# Editing an antibody against a UBP-type domain

The starting design is an antibody Fv, a pair of heavy-chain and light-chain variable domains, set against the loops and helices of a UBP-type domain-containing protein. All structures here are predicted, and every effect on binding is computed from them rather than measured.

Target, possibly one domain of the full protein: MKQCTHADALPHPEPEPRSETCPECLAEGTDPVQLRLCLVCGHVGCCDSSPRQHATAHHKETGHPVMRTFEPGENWRWCFVDHVLV

Starting design: VH: EVQLVQSGAEVKKPGESLKISCKGSGYTFTDYFIGWVRQMPGKGLEWMGDIFPDSSFTTYSEKFKVQVTISADKSISTAYLQWSSLKASDTAMYYCARFLNMREPQAGNAYGYWGQGTLVTVSS VL: DIVMTQTPLSLSVTPGQPASISCRSSQSLVGSYGNTYLHWYLQKPGQSPQLLIYKVSNRASGVPDRFSGSGSGTDFTLKISRVEAEDVGVYYCSQNYTGRLTFGQGTKVEIK

Modelled complex:
């Protein structure tokens, strides 16, 4: 399994969500399937099962390495750089 | 103390360029979104967009997306709003703002800190 | 685009009397975790806007307890229990549910 240190470098405490839903989906007229929260800045973006994949696009634009689920009842984080759960 | 200090009033002619500034102090500038809000004379408030200064990740209101550029220089803790070609209809007060706190529980995404405003007057 | 509608747009109040401002959103502002992304701002004459109430009912630091917010879903109310001279200005409700802020038209509060 890959080792990942990007979660250890995250700002603390985690950011408050910038929004409840994906602002890019709203602007583009698309519907998110699920939502993700960027743990660097608080951006909320749609998941990769969504048409536009805005959480991954946010990572690609910013280099922010770690997001978590923004779905009630779920508790996991993902590192985009190392492709592992953290 | 968190402060947002904006550049001074501007008097311009149509077609001229302009860049106004918002300097943040009393906090880690690169950790927080800075938003811009327009208020036309005698009118209400309009959100224009925001920026996360560390990465320059920028979101625009659809109304303003092609009319202005939002940018930041994190080495001097300053955000900018700029026009390449001003119109008379750009005459307004422009505010910068920051969320109350993005790192404390329950603070939410309300604008808790505001600059003093920059009056831009565009006239022949 | 969430439309925020305030009523009334203008309000004249005798000092010491209560005031009430209504705000309605075109859709629910309630998130999946139960937060409601409705905020109130006051712009006093000649000043920048200032945060008054965040997330429906939470007073910002330094805001007197004569200000209170309530409501749910799409219907929200700001109340001032006893209007004072320093309360004059324009009151705005705002949503940030979408991350693309919109404001109500504003309610101008004056002393008569």
């Amino acid at each position: 399994m890959k080792q990942c240190t990007h979660a250890d470098a995250l700002p603390h405490p985690e950011p408050e969500p910038r929004s409840e839903t994906c602002p890019e989906c709203l602007a583009e007229g698309t519907d998110p399937v699920q939502l993700r929260l960027c743990l660097v800045c608080g951006h909320v973006g749609c998941c990769d099962s969504s048409p536009r994949q805005h959480a991954t696009a946010h990572h690609k634009e910013t280099g922010h390495p770690v997001m978590r689920t923004f779905e009630p009842g779920e508790n996991w984080r993902w590192c985009f750089v190392d492709h592992v759960l953290v | 103390e968190v402060q947002l200090v904006q550049s001074g009033a501007e008097v311009k002619k149509p077609g001229e360029s302009l860049k106004i500034s918002c300097k943040g102090s009393g906090y880690t500038f690169t950790d927080y979104f800075i938003g811009w809000v327009r208020q036309m004379p005698g009118k209400g408030l309009e959100w224009m967009g925001d920026i996360f200064p560390d990465s320059s990740f920028t979101t625009y209101s659809e109304k303003f997306k092609v009319q202005v550029t939002i940018s930041a220089d994190k080495s001097i803790s300053t955000a900018y709003l700029q026009w390449s070609s001003l119109k008379a209809s750009d005459t307004a007060m422009y505010y910068c703002a920051r969320f109350l706190n993005m790192r404390e529980p329950q603070a939410g995404n309300a604008y808790g800190y505001w600059g003093q405003g920059t009056l831009v007057t565009v006239s022949s | 685009d969430i439309v925020m509608t305030q009523t009334p747009l203008s309000l004249s109040v005798t000092p010491g009397q209560p005031a009430s401002i209504s705000c309605r959103s075109s859709q629910s502002l309630v998130g999946s975790y139960g937060n409601t992304y409705l905020h109130w701002y006051l712009q006093k004459p000649g000043q920048s806007p200032q945060l008054l109430i965040y997330k429906v009912s939470n007073r910002a630091s330094g805001v007197p307890d004569r200000f209170s917010g309530s409501g749910s879903g799409t219907d929200f109310t700001l109340k001032i229990s006893r209007v004072e001279a320093e309360d004059v200005g324009v009151y705005y409700c705002s949503q940030n549910y979408t991350g693309r802020l919109t404001f109500g038209q504003g309610t101008k509060v004056e002393i008569k």

Numbering runs sequentially along each chain and follows no antibody scheme.

Target R18 forms a salt bridge with heavy-chain D50 and lies against heavy-chain F33, F99 and N109. Heavy-chain F52 covers target C41 and H64, while heavy-chain F57 rests on target H43 and the helical residues H58, E61 and T62. The light chain hydrogen-bonds to target E20 and reaches target P23, L26 and F70 to P72.

Each mutant is made from and compared with the reference, the best design so far, which is initially the starting design.

## Heavy-chain F57Y and M102G

Binding is evaluated for heavy-chain F57Y with M102G, and the pair is predicted to hurt it greatly. In the reference, F57 lies against target H43, H58, E61 and T62, and M102 shares a backbone hydrogen bond with target E16. Tyrosine adds a hydroxyl and glycine frees the backbone, but the mutant cannot be placed reliably, so neither change can be singled out.

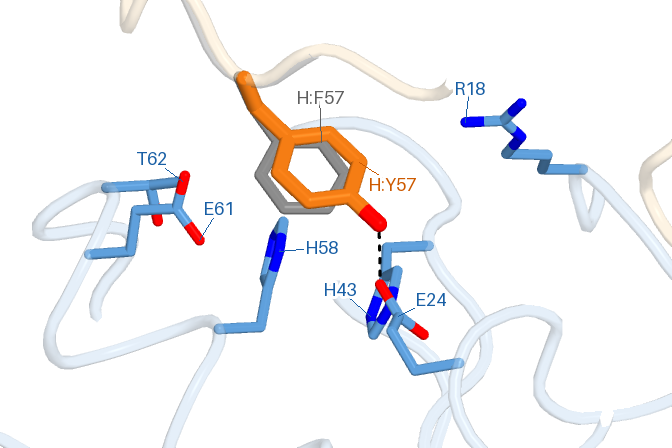
Heavy-chain F57Y near target H43, H58, E61 and T62, with the old side chain gray, the new one orange and target residues blue. Dashes in these pictures mark polar contacts in a single prediction; the text goes by what most predictions agree on, which may be fewer bonds.

## Heavy-chain F33G and P105A

The heavy-chain F33G and P105A mutant seems, in the prediction, to bind far less strongly than the reference. F33 lays its ring against target R18 and C41, whereas P105 only grazes target E16. The mutant has no dependable placement. Losing the ring is a plausible cause, though losing proline may also loosen CDR-H3.

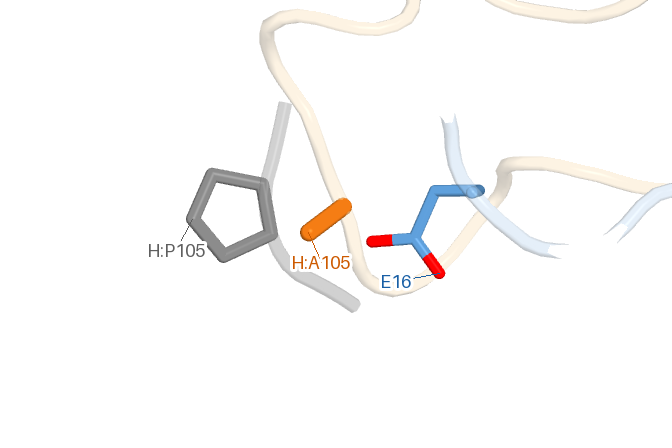
Heavy-chain P105A beside target E16, overlaid on the reference pose.

## Heavy-chain D50W and F52L

For heavy-chain D50W with F52L, the computed call is far worse. Tryptophan cannot supply D50's salt bridge to target R18, and leucine lacks the flat face that F52 offers target C41 and H64. Either loss could matter, and the new contacts are too uncertain to read.

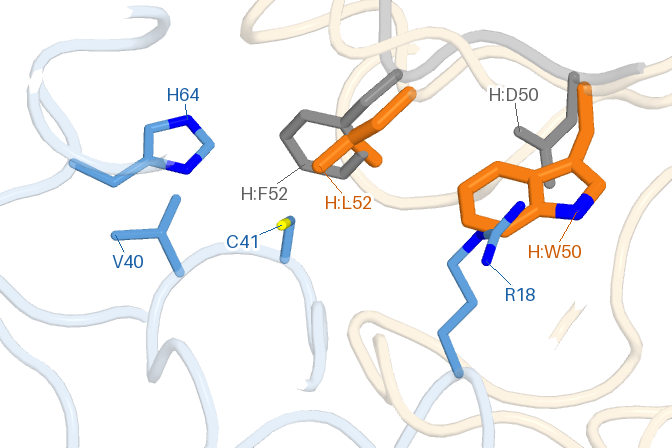
Heavy-chain D50W and F52L with target R18, V40, C41 and H64, overlaid on the reference pose.

## Heavy-chain D50Y and light-chain G31N

After heavy-chain D50Y and light-chain G31N, the antibody is expected to bind much more loosely. No trustworthy arrangement emerges. Since G31 only brushes target E20, removing the charged partner of target R18 is the likelier cause, although this pair cannot establish that.

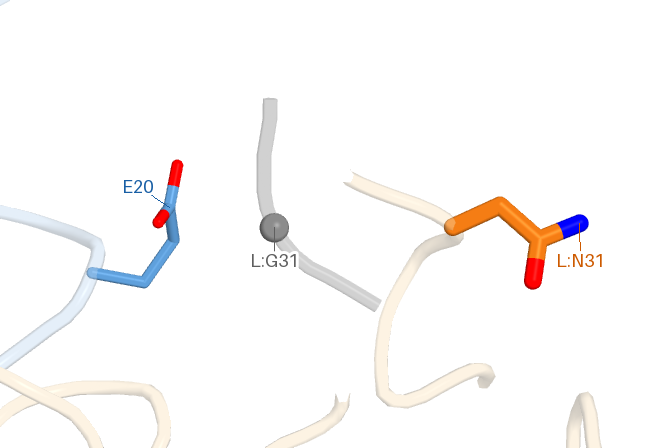
Light-chain G31N beside target E20, overlaid on the reference pose.

## Heavy-chain T59W

The heavy-chain T59W mutant's modelled binding falls far below that of the reference. T59 makes only glancing contact with target R18, and the mutant's position on the target is unresolved. Tryptophan may be too bulky for a site so near the arginine.

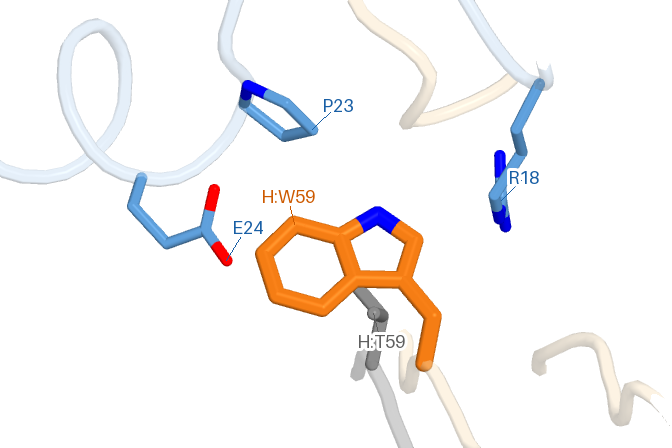
Heavy-chain T59W with target R18, P23 and E24.

## Heavy-chain N109P and light-chain R100L

Heavy-chain N109P and light-chain R100L, evaluated together, help predicted binding. P109 stays against target R18 but gives up asparagine's hydrogen bond to its backbone. L100 likewise loses a hydrogen bond to the target P23 backbone, but keeps contact with P23 and L26 and adds A27. Leucine plausibly suits this nonpolar helical patch better than arginine does.

Elsewhere, heavy-chain M102 settles against target E16 and R18, heavy-chain R103 gains a hydrogen bond to the target L39 backbone, and heavy-chain F99 loses contact with R18. The credit cannot be divided, and both edits enter the reference.

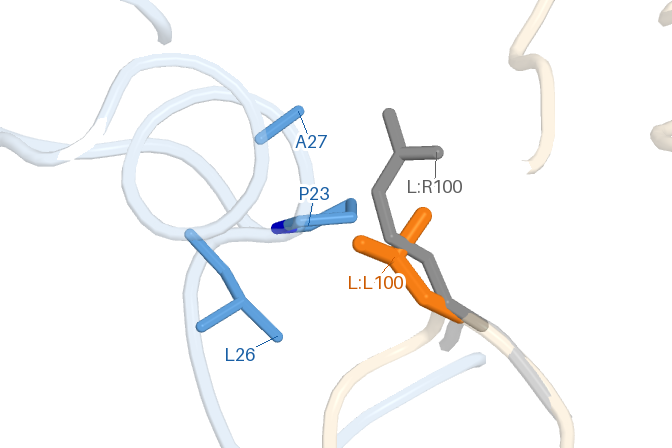
Light-chain R100L with target P23, L26 and A27.

## Heavy-chain M102G and R103K

The heavy-chain M102G and R103K mutant appears, as modelled, to bind less strongly than the reference. R103 hydrogen-bonds to the target backbone at P11, P13, L39 and V40, whereas K103 holds no lasting contact. G102 loses methionine's contacts with target E16 and R18 and merely skims P13. Lysine may be unable to replace arginine's broad array of hydrogen-bond donors, but the glycine could also contribute.

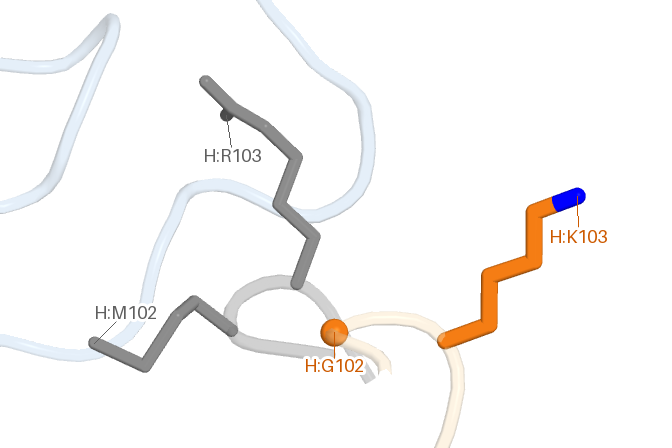
Heavy-chain R103K and M102G, with the reference antibody overlaid on the new pose.

## Heavy-chain M102E

For heavy-chain M102E, the predicted verdict is far worse. Methionine's packing and backbone hydrogen bond give way to a faint contact with target E16, and heavy-chain R103 loses its bonds to the target backbone at P13, L39 and V40. Repulsion between the new glutamate and E16 may displace the loop.

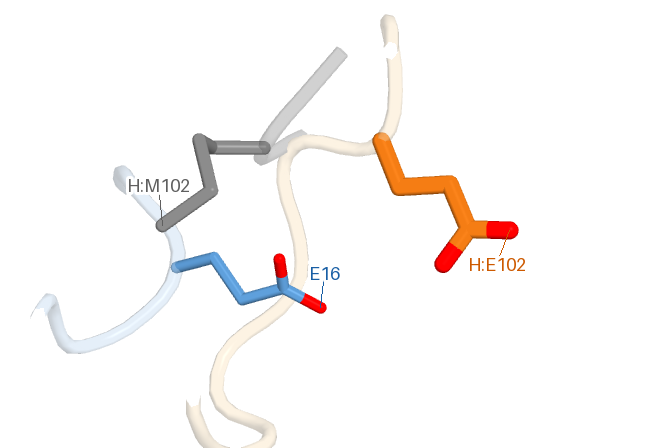
Heavy-chain M102E beside target E16, with the reference antibody overlaid on the new pose.

## Heavy-chain D54T

After heavy-chain D54T, the antibody is predicted to bind far more loosely. D54 hydrogen-bonds to target H64, while T54 leans on target T62 instead. The neighbours rearrange: despite some new contacts, heavy-chain F33 loses target C41, and heavy-chain F57 loses target H58 and E61. The aspartate may therefore keep CDR-H2 aligned on the target.

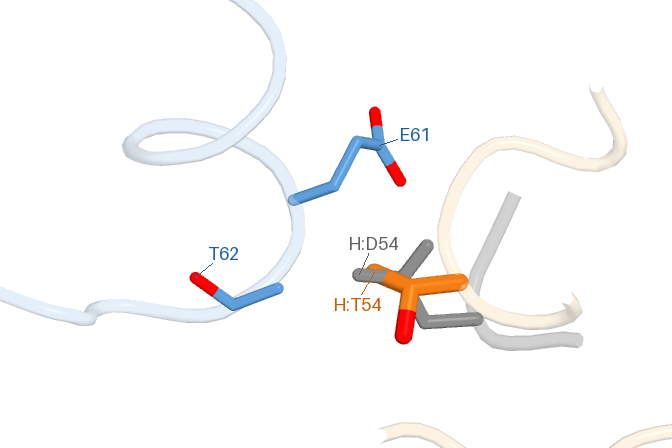
Heavy-chain D54T with target E61 and T62, with the reference antibody overlaid on the new pose.

## Heavy-chain F33W and M102G

The heavy-chain F33W and M102G mutant outperforms the reference in computed binding. W33 keeps the contacts with target R18 and C41 and adds a hydrogen bond to the C41 backbone, which phenylalanine's ring cannot donate. G102 only grazes target P13 and E16, but heavy-chain N101 takes over the backbone bond to E16. Heavy-chain F99 regains target R18 and heavy-chain D54 rests against target H64, while heavy-chain R103 loses some contacts.

Tryptophan's new bond is an attractive explanation, but neither edit is tested alone. Both are carried forward.

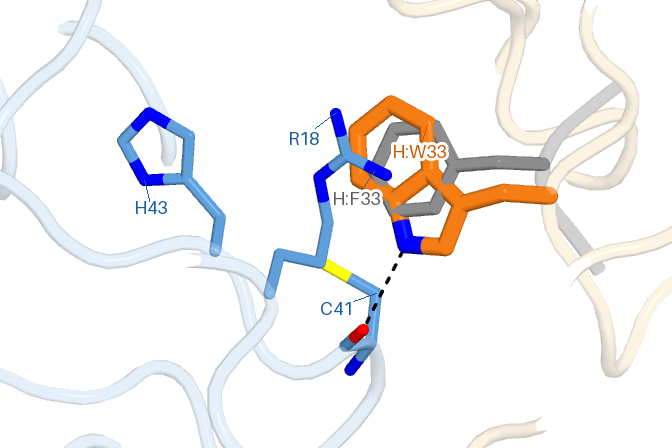
Heavy-chain F33W with target R18, C41 and H43.

## Heavy-chain D50S

Heavy-chain D50S, evaluated alone, severely hurts predicted binding. Short, neutral serine cannot form the salt bridge to target R18, and the mutant finds no reliable fit. Because serine adds no bulk, the result points to the lost carboxylate rather than to crowding.

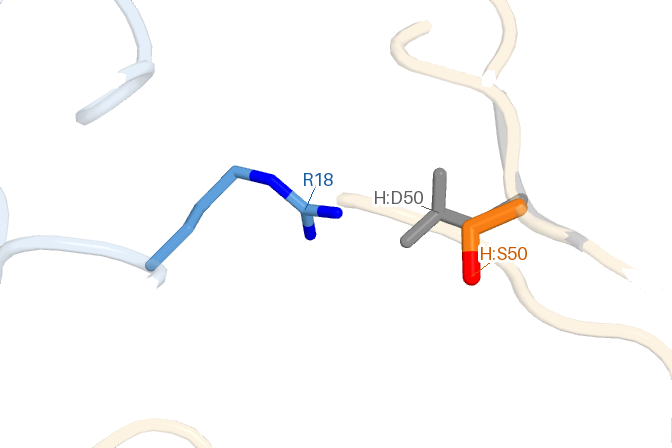
Heavy-chain D50S beside target R18, overlaid on the reference pose.

## Heavy-chain N101D and light-chain Y97L

With heavy-chain N101D and light-chain Y97L, modelled binding seems much weaker than that of the reference. N101 pairs backbone to backbone with target E16. Y97 does so with target E20 and T21, and also lies against E20. The mutant's geometry is uncertain, leaving both an acid near E16 and the lost ring as possible causes.

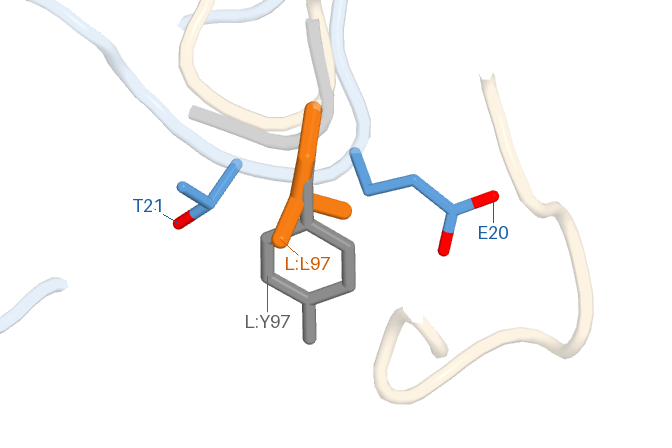
Light-chain Y97L with target E20 and T21.

## Heavy-chain F57Y and light-chain N96D

For heavy-chain F57Y with light-chain N96D, the computed call is far worse. Y57 keeps phenylalanine's contacts and adds a hydrogen bond to target E24. D96 loses asparagine's bond to the target R18 backbone and only skirts R18, S19 and E20. Replacing an amide donor with a negative charge near E20 may be costly, though the tyrosine could share the blame.

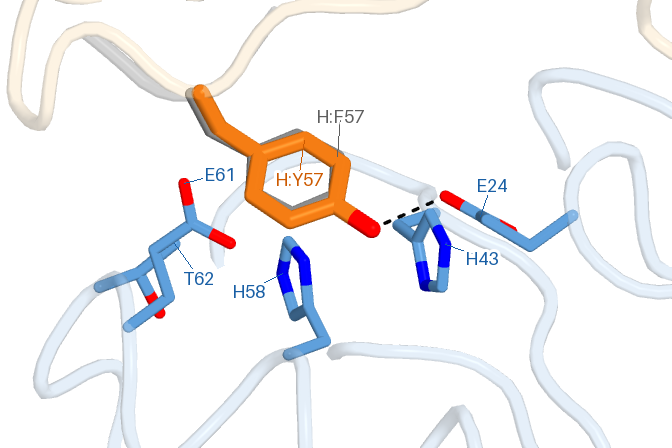
Heavy-chain F57Y with target E24, H43, H58, E61 and T62.

## Heavy-chain D50E and light-chain G99R

After heavy-chain D50E and light-chain G99R, much looser binding is expected, and the complex has no well-defined arrangement. Glutamate keeps the charge, but its extra length may misalign the salt bridge to target R18. G99 lightly touches target R18, S19 and P23, where an arginine could crowd the loop or repel R18.

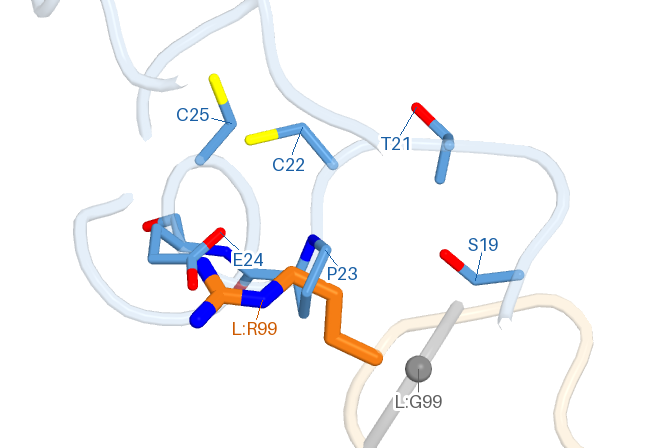
Light-chain G99R with target S19 and T21 to C25, overlaid on the reference pose.

## Heavy-chain F99W

The heavy-chain F99W mutant's predicted binding surpasses that of the reference. Both rings lie against target R18, so the contacts alone do not explain the gain. The larger, electron-rich indole may offer arginine a better cation–π surface. This edit joins the reference.

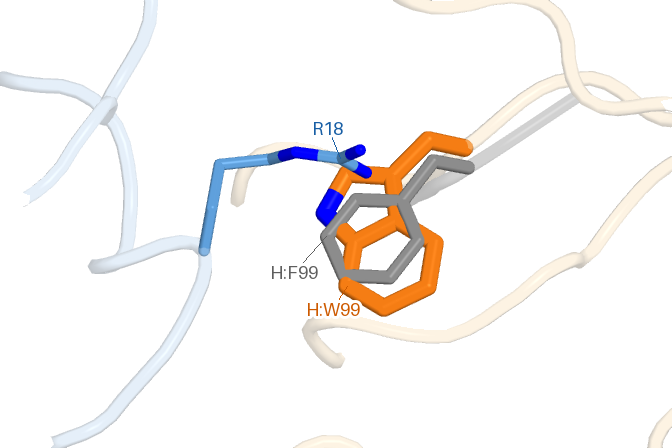
Heavy-chain F99W beside target R18.

## Heavy-chain F57Y and light-chain Y97L

Binding is evaluated for heavy-chain F57Y with light-chain Y97L, and the pair is predicted to weaken it sharply. The edits alter the ring facing target H43, H58, E61 and T62 and remove the ring beside target E20. With no credible placement for the mutant, the cause stays open, and the reference is unchanged.

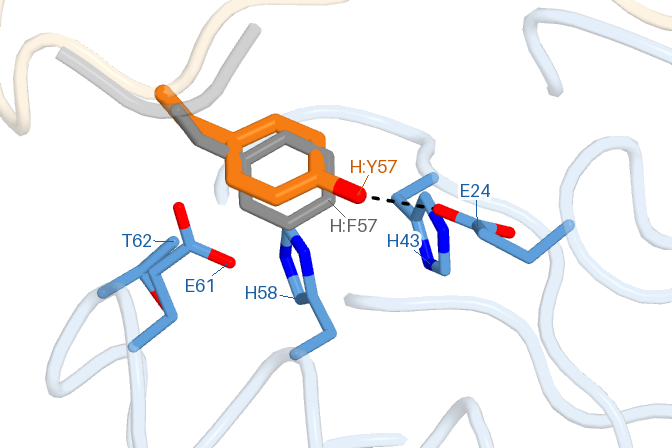
Heavy-chain F57Y among target E24, H43, H58, E61 and T62.

## The resulting design

The best design overall carries heavy-chain F33W, F99W, M102G and N109P with light-chain R100L. Its predicted binding is far better than the starting design's, and its interface is modelled with confidence.

Final design: VH: EVQLVQSGAEVKKPGESLKISCKGSGYTFTDYWIGWVRQMPGKGLEWMGDIFPDSSFTTYSEKFKVQVTISADKSISTAYLQWSSLKASDTAMYYCARWLNGREPQAGPAYGYWGQGTLVTVSS VL: DIVMTQTPLSLSVTPGQPASISCRSSQSLVGSYGNTYLHWYLQKPGQSPQLLIYKVSNRASGVPDRFSGSGSGTDFTLKISRVEAEDVGVYYCSQNYTGLLTFGQGTKVEIK

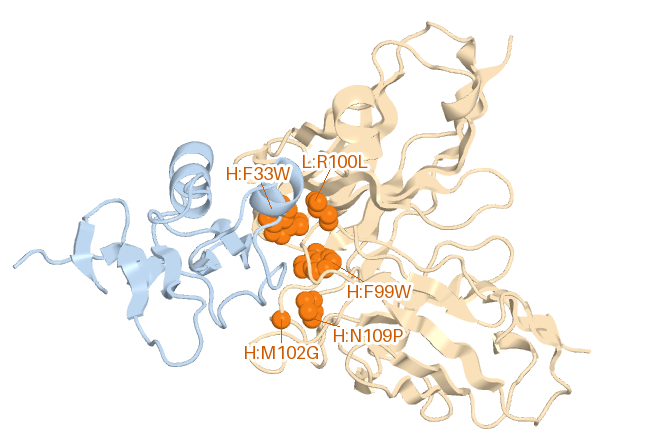
The whole final complex, with the target pale blue, the antibody pale orange and side chains that differ from the start as orange spheres.

## What this target wants from a binder

The predictions favor surrounding target R18 with an acid and aromatic rings: aspartate at heavy-chain 50 and tryptophan at heavy-chain 99, with W33 on the same chain also bonding to the target C41 backbone. They favor aspartate at heavy-chain 54 for target H64, flanked by the rings of heavy-chain F52 and F57.

In the favored design, light-chain S32, Y37 and Y97 hydrogen-bond to target E20, light-chain N96 bonds to the target R18 backbone, and nonpolar light-chain L100 covers target P23 and L26. Target E16 meets the backbone of heavy-chain N101 and the positive charge of light-chain K55.

The predictions argue most directly against losing either aspartate, adding bulk at heavy-chain 59, or placing an acid at heavy-chain 102 near target E16. Heavy-chain F57Y and light-chain Y97L also warrant caution: every mutant carrying either fares far worse, although neither is tested alone.